Q: How does a small protein grip a surface where greasy leucines and a proline lie among charged side chains and exposed backbone? It has to cover the nonpolar parts without stranding polar groups away from water. The target here is a bacterial putative pre-16S rRNA nuclease, and the design is a 64-residue minibinder.

Target: MKRYLAIDPGGKRTGLALGDDLTKLASPLDVIQTASPTERLRQIRDAIEREQPDELVLGLPLNMDGSEGPAAKAARLFADELREATQLEVHLADERLTSDVADQQMARTGLTHKQKKQLRDALAAATLLQDFLNQSA

Starting design: MSEREEIVERMKEARAKLAIRHRARAARLQSVIEHGERPGIDLDTLKILLLFYENTYKRLEAEQ

Predicted starting complex, target first:
């Protein structure tokens, strides 16, 4: 059984989620609220130390046509930084992909629409991770 | 036959461990909320995370 920490970076907000390849359940973990790349990495490393994931999943924000814009290129550089800092394998996951199954699994949270909107960054990371786990053997 | 039974038992163990981790996370969130010691995340977001983890671990425990 491998445990994964997913990271969905944004400008000022980065969503985190946890899951594993046996239960295939992704859960929102946290929202990191900083614009500082140094502080973001510090908080991600702190989460890794606490949660002890085996591997990482990082969102790859491709353009809708599949091309890489500045955000996707920044994600690839950040993946290299994470690999160096943590010595963990980092998987890049296509953020364009929406799965009805992953969305339905997140709908079973027991949260209201307003509460889900408040957690949107962490829930996006959980949806990304859920899609990743659903595609893994 | 024993291979299928091993997979089922590993799944049960993994779900039990997941419930324990969610319960532990809920306890940590409760402590942070009570002490107000988490810069960079608002109190409403922490309370909603707590509700998520409480709902989830209770569901996982009920399925066992």
């Amino acid at each position: 059984m491998k445990r994964y920490l997913a990271i969905d970076p944004g400008g000022k907000r980065t969503g985190l989620a946890l899951g594993d390849d046996l239960t295939k359940l992704a859960s929102p973990l946290d929202v990191i609220q900083t614009a500082s790349p140094t502080e973001r990495l510090r908080q991600i490393r702190d989460a890794i130390e606490r949660e002890q994931p085996d591997e990482l999943v990082l969102g790859l924000p491709l353009n809708m046509d599949g091309s890489e814009g500045p955000a996707a290129k920044a994600a690839r550089l950040f993946a290299d930084e994470l690999r160096e800092a943590t010595q963990l394998e980092v998987h890049l996951a296509d953020e364009r992909l929406t799965s009805d199954v992953a969305d339905q699994q997140m709908a079973r949270t027991g949260l209201t629409h307003k509460q889900k909107k408040q957690l949107r960054d962490a829930l996006a990371a959980a949806t990304l991770l859920q899609d990743f786990l659903n595609q893994s053997a | 036959m024993s291979e299928r039974e091993e997979i089922v038992e590993r799944m049960k163990e993994a779900r039990a461990k997941l419930a324990i981790r969610h319960r532990a996370r809920a306890a940590r969130l409760q402590s942070v909320i009570e002490h107000g010691e988490r810069p960079g995340i608002d109190l409403d977001t922490l309370k909603i995370l707590l509700l998520f983890y409480e709902n989830t671990y209770k569901r996982l425990e009920a399925e066992q």

A: The binder meets that surface with two helices and the loop between them. Helix 1 runs past target L22, T23 and L25, while helix 2 lies against target P28, L111 and L119. Structures and outcomes alike are computed, so each verdict comes from a prediction rather than an assay.

Q: Each trial mutates the best design so far. What happens with the first, M11A/R38L/Y53Q/L60I?

A: Predicted binding is greatly reduced from the start. Originally, binder M11 rests on target L22, loop residue R38 pairs with target D30, Y53 lies on target P28 and hydrogen-bonds to its backbone, and L60 grazes target L25. The mutant cannot be placed reliably, so its contacts are unknown, and this trial cannot divide the blame.

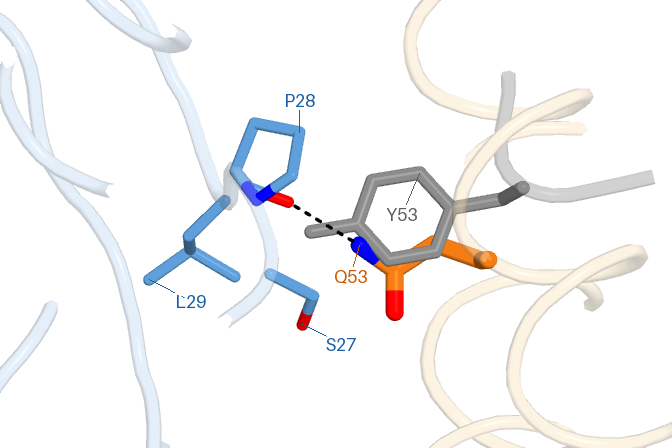
Close-up of Y53Q, with the old side chain in gray, the new one in orange, and target S27, P28 and L29 in blue. These views use one predicted model apiece and draw its polar contacts as dashes; the description keeps to bonds found in a majority of the models.

Q: What about F52W, in helix 2?

A: It is computed to be favorable and is carried forward. The phenylalanine sits against target S27, P28 and T109. Tryptophan keeps those neighbors and also reaches target L111, so its larger ring system probably helps by covering more nonpolar surface.

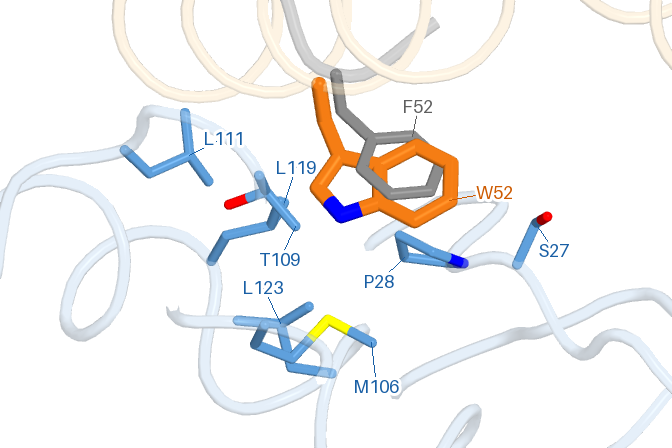
F52W is shown among target S27, P28, M106, T109, L111, L119 and L123.

Q: With W52 in place, how does R21Q/R38A/T45M/R59Q fare?

A: That design is a poorer predicted binder and is dropped. R21Q removes a positive charge near target R3, but R38A gives up the salt bridge to target D30. T45M trades a hydrogen bond with target Q118 for packing against target V31 and L119, while position 59 only brushes target R108 either way. The lost polar contacts may outweigh any gains, though the mutations are not separated here.

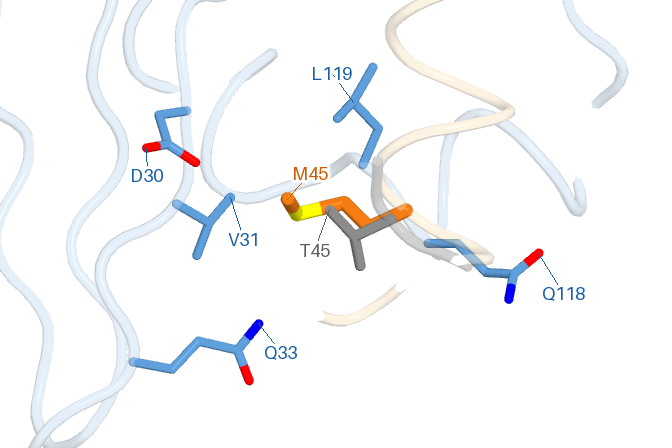
T45M is shown beside target D30, V31, Q33, Q118 and L119.

Q: And M11A/H22Y/W52F/N55H?

A: This is expected to be a much weaker binder. M11A lets go of target L22, and W52F gives up target L111. Binder L51 also loses its packing with target L111, as Y53 does with target P28. Y22 keeps the hydrogen bond to target S27, and H55 bonds to the backbone of target R108 and T109, apparently without making up for the lost packing. Undoing the favorable F52W probably contributes.

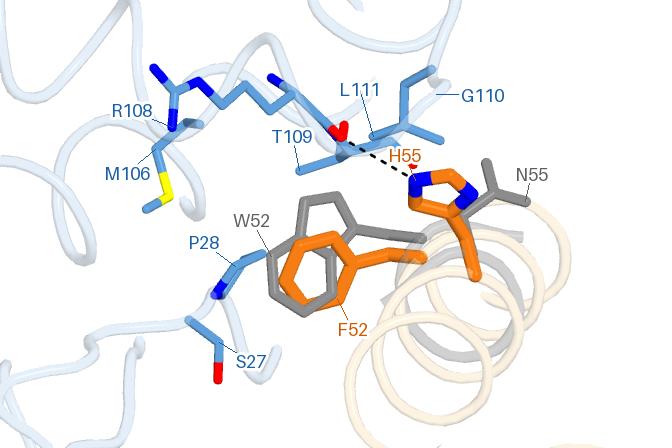
W52F and N55H appear with target S27, P28, M106, R108, T109, G110 and L111.

Q: What does N55Q do on its own?

A: It reduces predicted binding. This helix 2 asparagine hydrogen-bonds to the backbone of target T109, in a loop. Glutamine carries the same amide one carbon farther out, and it bonds to and leans on target G110 instead. The shorter reach seems to match this loop better.

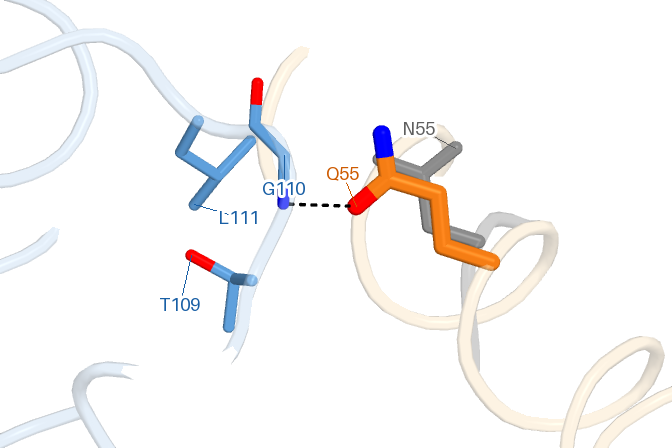
N55Q is shown next to target T109, G110 and L111.

Q: How does Y53A turn out?

A: The mutation is computed to be strongly unfavorable. Tyrosine does double duty from helix 2, laying its ring against target P28 and hydrogen-bonding to that residue's backbone. Alanine has neither ring nor hydroxyl, and no dependable bound arrangement emerges, which suggests that Y53 is an anchor.

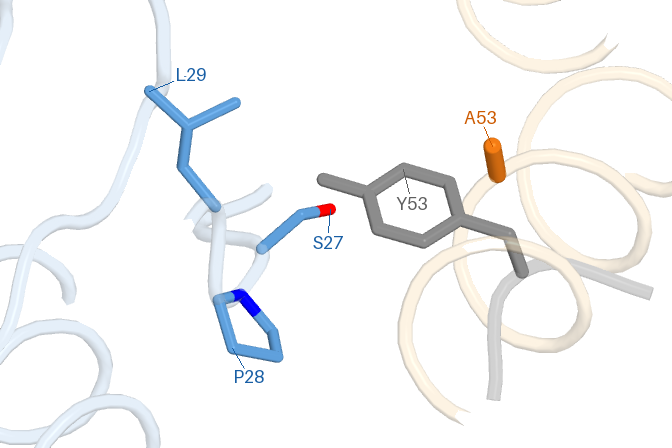
Y53A is shown with target S27, P28 and L29.

Q: What comes of I48T?

A: Predicted binding is essentially unchanged, so the best design so far keeps isoleucine. That helix 2 side chain nestles among target L111, Q115, Q118 and L119. Threonine keeps the same neighbors, now hydrogen-bonding to target Q118. The new bond plausibly offsets the smaller nonpolar surface.

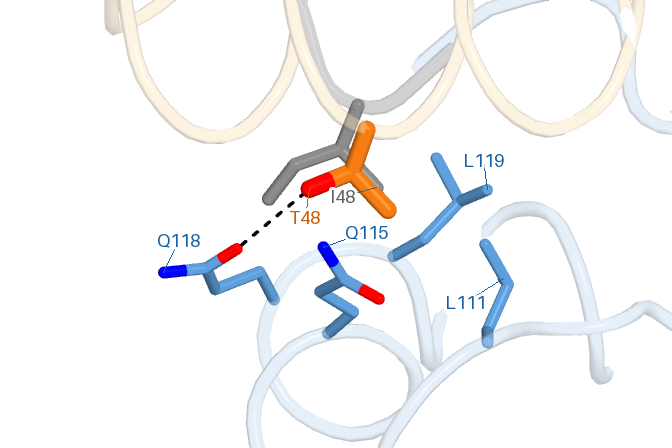
I48T is shown among target L111, Q115, Q118 and L119.

Q: Over on helix 1, what about R10K?

A: The result is a poorer predicted binder. Both arginine and lysine are positive, and each only skims target L22. The contacts do not explain the difference.

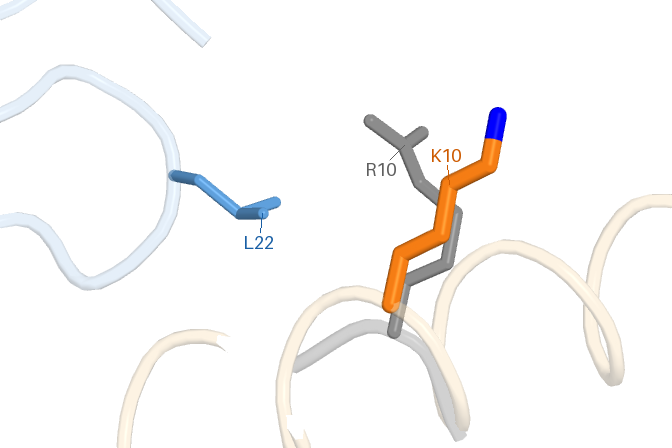
R10K is shown near target L22.

Q: How does R59Y compare with the best design so far?

A: Predicted binding is sharply reduced. The arginine, late in helix 2, makes only glancing contact with target R108, and the tyrosine variant has no trustworthy placement on the target. So faint a contact leaves the size of the loss unexplained.

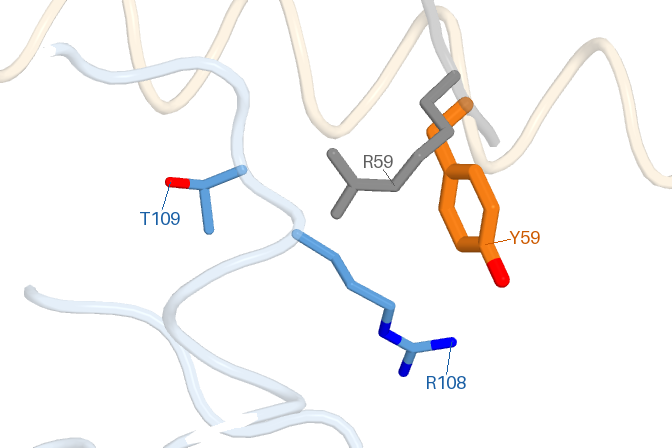
R59Y is shown beside target R108 and T109.

Q: Back at position 55, what does N55E give?

A: It gives a design expected to be a far weaker binder. Like glutamine, glutamate moves the backbone hydrogen bond from target T109 to G110. It also brings a negative charge near backbone carbonyls and cannot donate a hydrogen bond, which may be why it fares worse than glutamine. A new contact between binder W52 and target L123 does not rescue it.

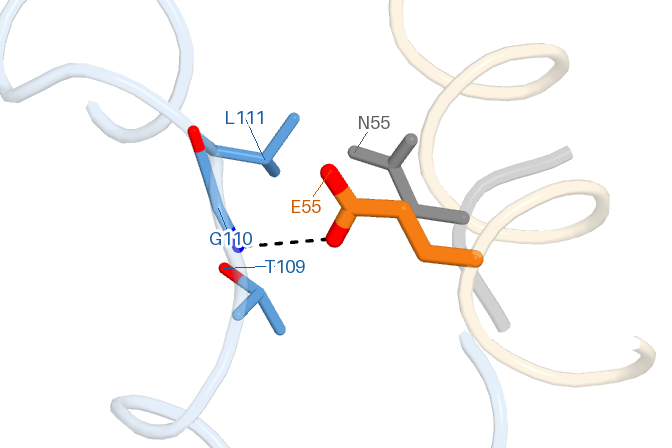
N55E appears with target T109, G110 and L111.

Q: And L49M, in helix 2?

A: That is computed to be unfavorable. Leucine spans target P28 on a strand and target L119 on a helix. Methionine lies along target P28, L29 and D30 and leaves L119 behind. Although binder I41 picks up target V31, bridging the strand and helix may matter more.

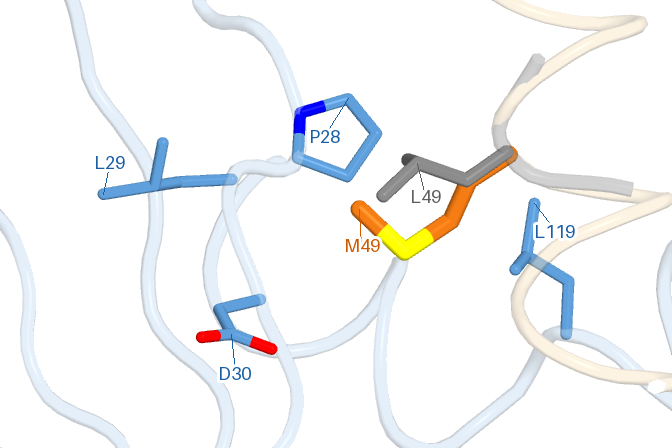
L49M is shown with target P28, L29, D30 and L119.

Q: What is the outcome for I48E?

A: It makes a much poorer predicted binder. Isoleucine fits among target L111, Q115, Q118 and L119, whereas the glutamate variant yields no reliable complex. Since threonine is tolerated here, polarity alone is unlikely to be the trouble. Burying a longer, charged side chain between leucines is the likelier cost.

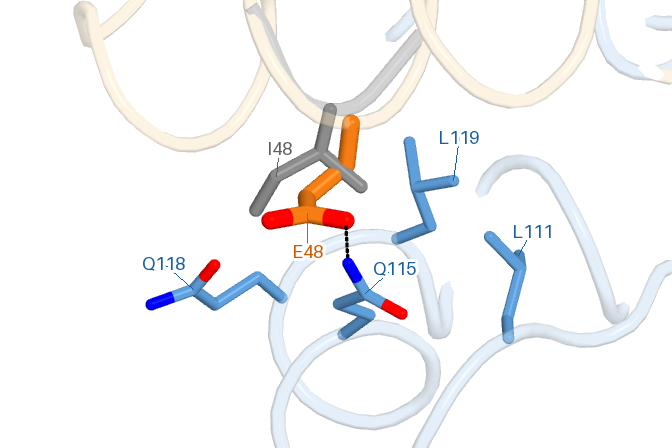
I48E appears among target L111, Q115, Q118 and L119.

Q: How about R21Y, in helix 1?

A: Predicted binding is reduced. The arginine sits close to target R3, another positive charge. Tyrosine ends that pairing but only grazes the target's L18 and E51, while binder R25 gains a hydrogen bond to the backbone of target L29. These contacts offer no clear cause, and they show that removing an apparent repulsion need not help.

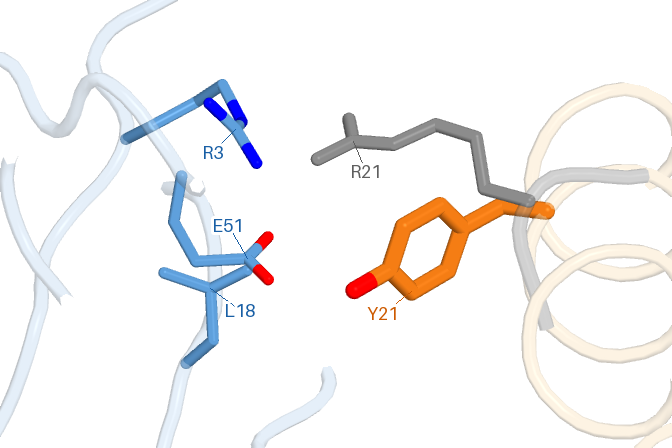
R21Y is shown near target R3, L18 and E51.

Q: What happens with W52H?

A: Predicted binding stays about the same, and tryptophan is retained. Histidine still touches target P28 but exchanges packing on target T109 and L111 for hydrogen bonds to target S27 and the P28 backbone. The surroundings shift too: binder L18 loses target T23, L49 loses target P28, Y53 loses its backbone hydrogen bond, and binder R25 and R28 approach target arginines. Position 52 seems able to contribute through either broad packing or polar bonds.

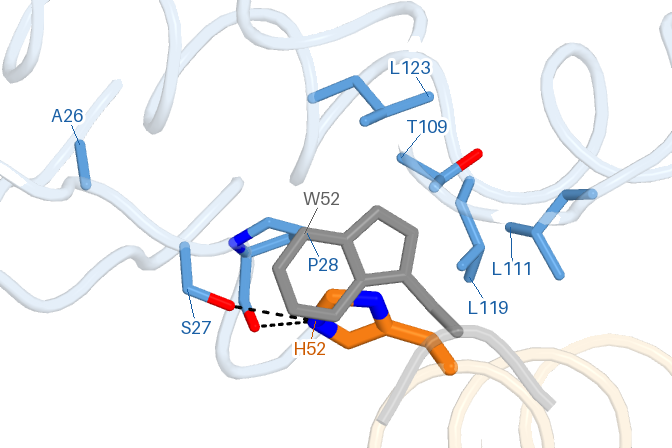
W52H is shown among target A26, S27, P28, T109, L111, L119 and L123.

Q: What does the trial of M11V/R25K/I48T/L51I show?

A: Predicted binding is improved, and these mutations join F52W in the best design so far. Binder V11 keeps the contact with target L22, and I51 the one with target L111. T48 again hydrogen-bonds to target Q118 while preserving the surrounding packing. R25 had rested on target L29 and paired with target E51, whereas K25 merely brushes L29 in this structure. I48T alone is neutral, so the gain presumably involves the other mutations or the combination, but the contacts do not say how.

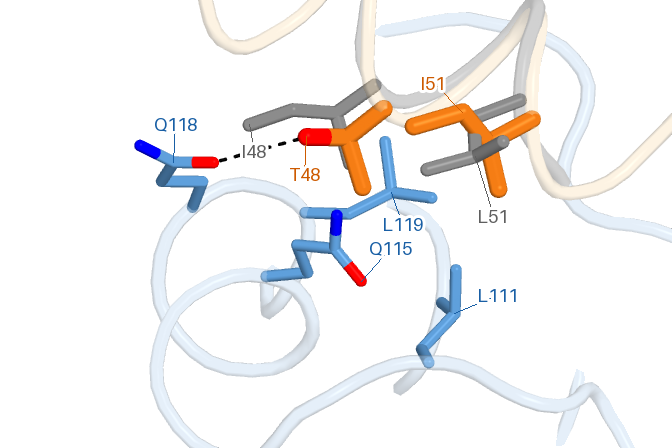
I48T and L51I appear with target L111, Q115, Q118 and L119.

Q: From that design, what does R15N do?

A: It is computed to be highly unfavorable. Arginine stretches from helix 1 to lie against target T23, which the shorter asparagine hardly reaches. Lost packing is one likely reason, and asparagine's low preference for helices could add to it.

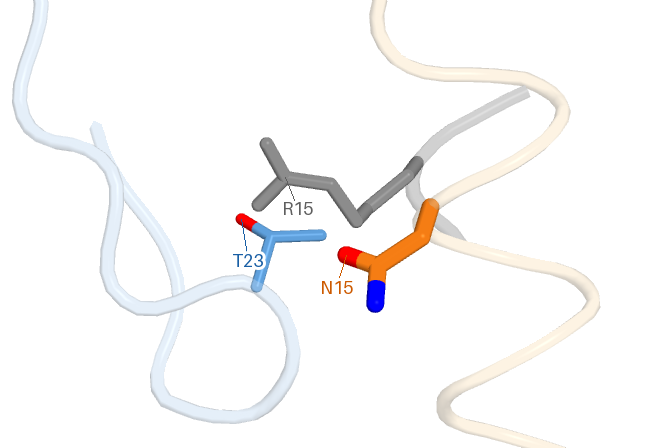
R15N is shown beside target T23.

Q: And L49W?

A: The mutant is expected to be a much weaker binder. Leucine here contacts target P28, L29 and L119, and tryptophan adds target D30 and A122. However, binder Y53 loses its packing against target P28, and L60 comes off target L25. The bulky ring may wedge helix 2 out of position. Together with L49M, this points to a space that suits leucine's shape.

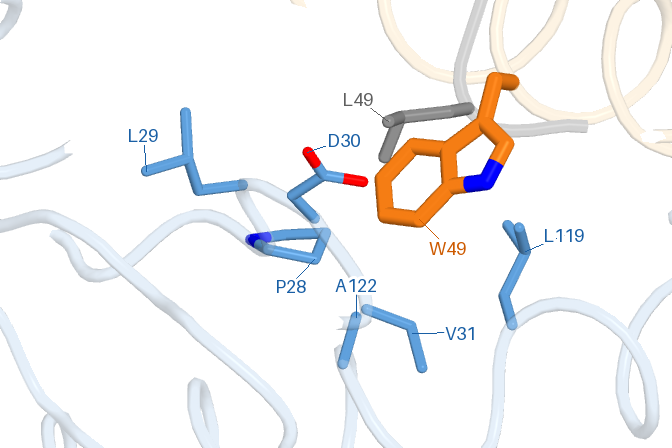
L49W is shown among target P28, L29, D30, V31, L119 and A122.

Q: How does T45V fare, early in helix 2?

A: It yields a better predicted binder and is kept. In the preceding design, threonine touches target V31 and hydrogen-bonds to the backbone of target Q118. Valine replaces the hydroxyl with a methyl, keeping the V31 contact and losing the bond, while neighboring binder D44 settles against target Q118. A compact nonpolar group may suit the target's valine better, with D44 taking over the contact at its glutamine.

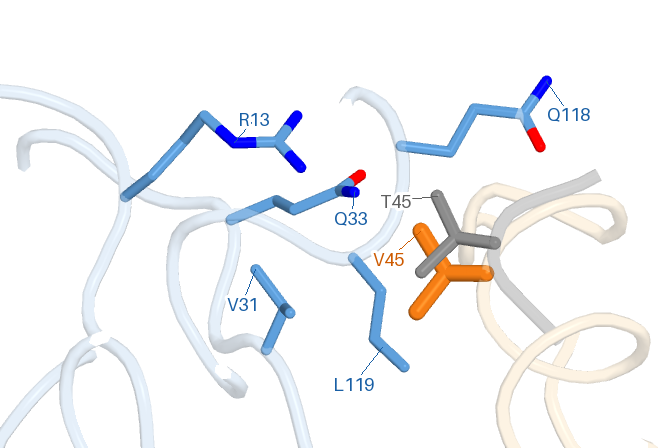
T45V appears with target R13, V31, Q33, Q118 and L119.

Q: What about L18I in the binder's helix 1?

A: Predicted binding is greatly reduced, so leucine stays. It touches both T23 and L25 in a target loop, whereas isoleucine reaches only T23. Branching closer to the backbone probably puts the same bulk in a less useful place. A new hydrogen bond from the backbone of binder D42 to target Q33 does not compensate.

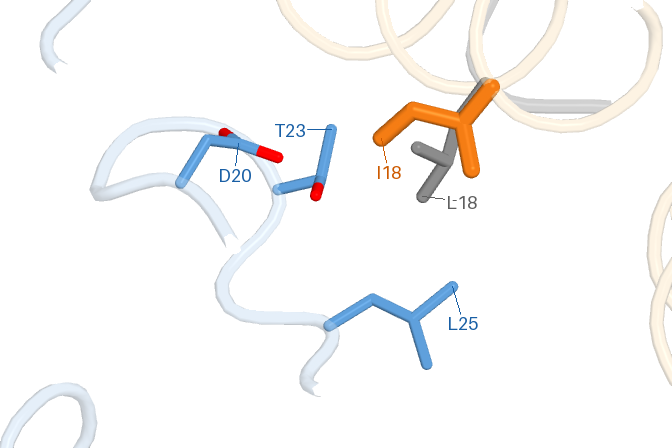
L18I is shown beside target D20, T23 and L25.

Q: Which design is best overall?

A: It is the one carrying M11V/R25K/T45V/I48T/L51I/F52W. It is expected to be a much stronger binder than the starting design, and its interface is predicted with confidence.

Final design: MSEREEIVERVKEARAKLAIRHRAKAARLQSVIEHGERPGIDLDVLKTLLIWYENTYKRLEAEQ

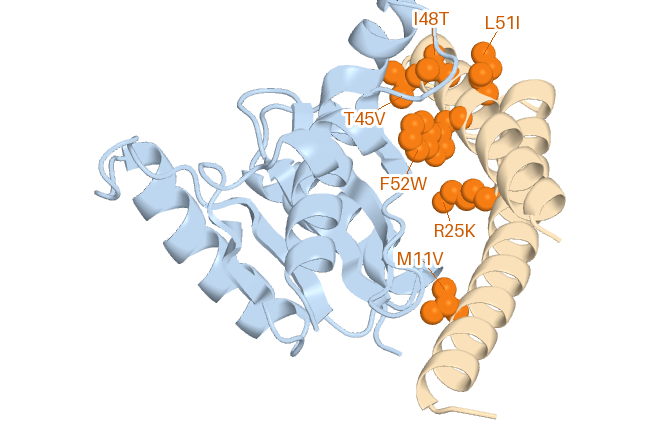
The whole final complex is shown with the target in pale blue, the binder in pale orange, and side chains that differ from the start as orange spheres.

Q: So what does this target want from a binder?

A: The predictions favor a closely fitted helix 2, with tyrosine at 53 on target P28, leucine at 49 between target P28 and L119, and asparagine at 55 on the backbone of target T109. At 52, tryptophan is preferred to phenylalanine, and histidine does about as well as tryptophan. Position 45 favors valine over threonine, 48 accepts isoleucine or threonine, and either leucine or isoleucine at 51 covers target L111.

On helix 1, they favor leucine at 18 and the long arginine at 15 against the target loop around T23. The final model also has binder V11 on target L22, H22 bonded to target S27, and salt bridges from K25 to target E51 and from R38 to target D30, though no trial isolates their worth.

The predictions argue against glutamate at 48 or 55, a longer side chain at 49 or 55, and removing the ring at 53. They also prefer the binder's arginines at 10, 21 and 59 to the replacements tried, even though their contacts look faint or unhelpful.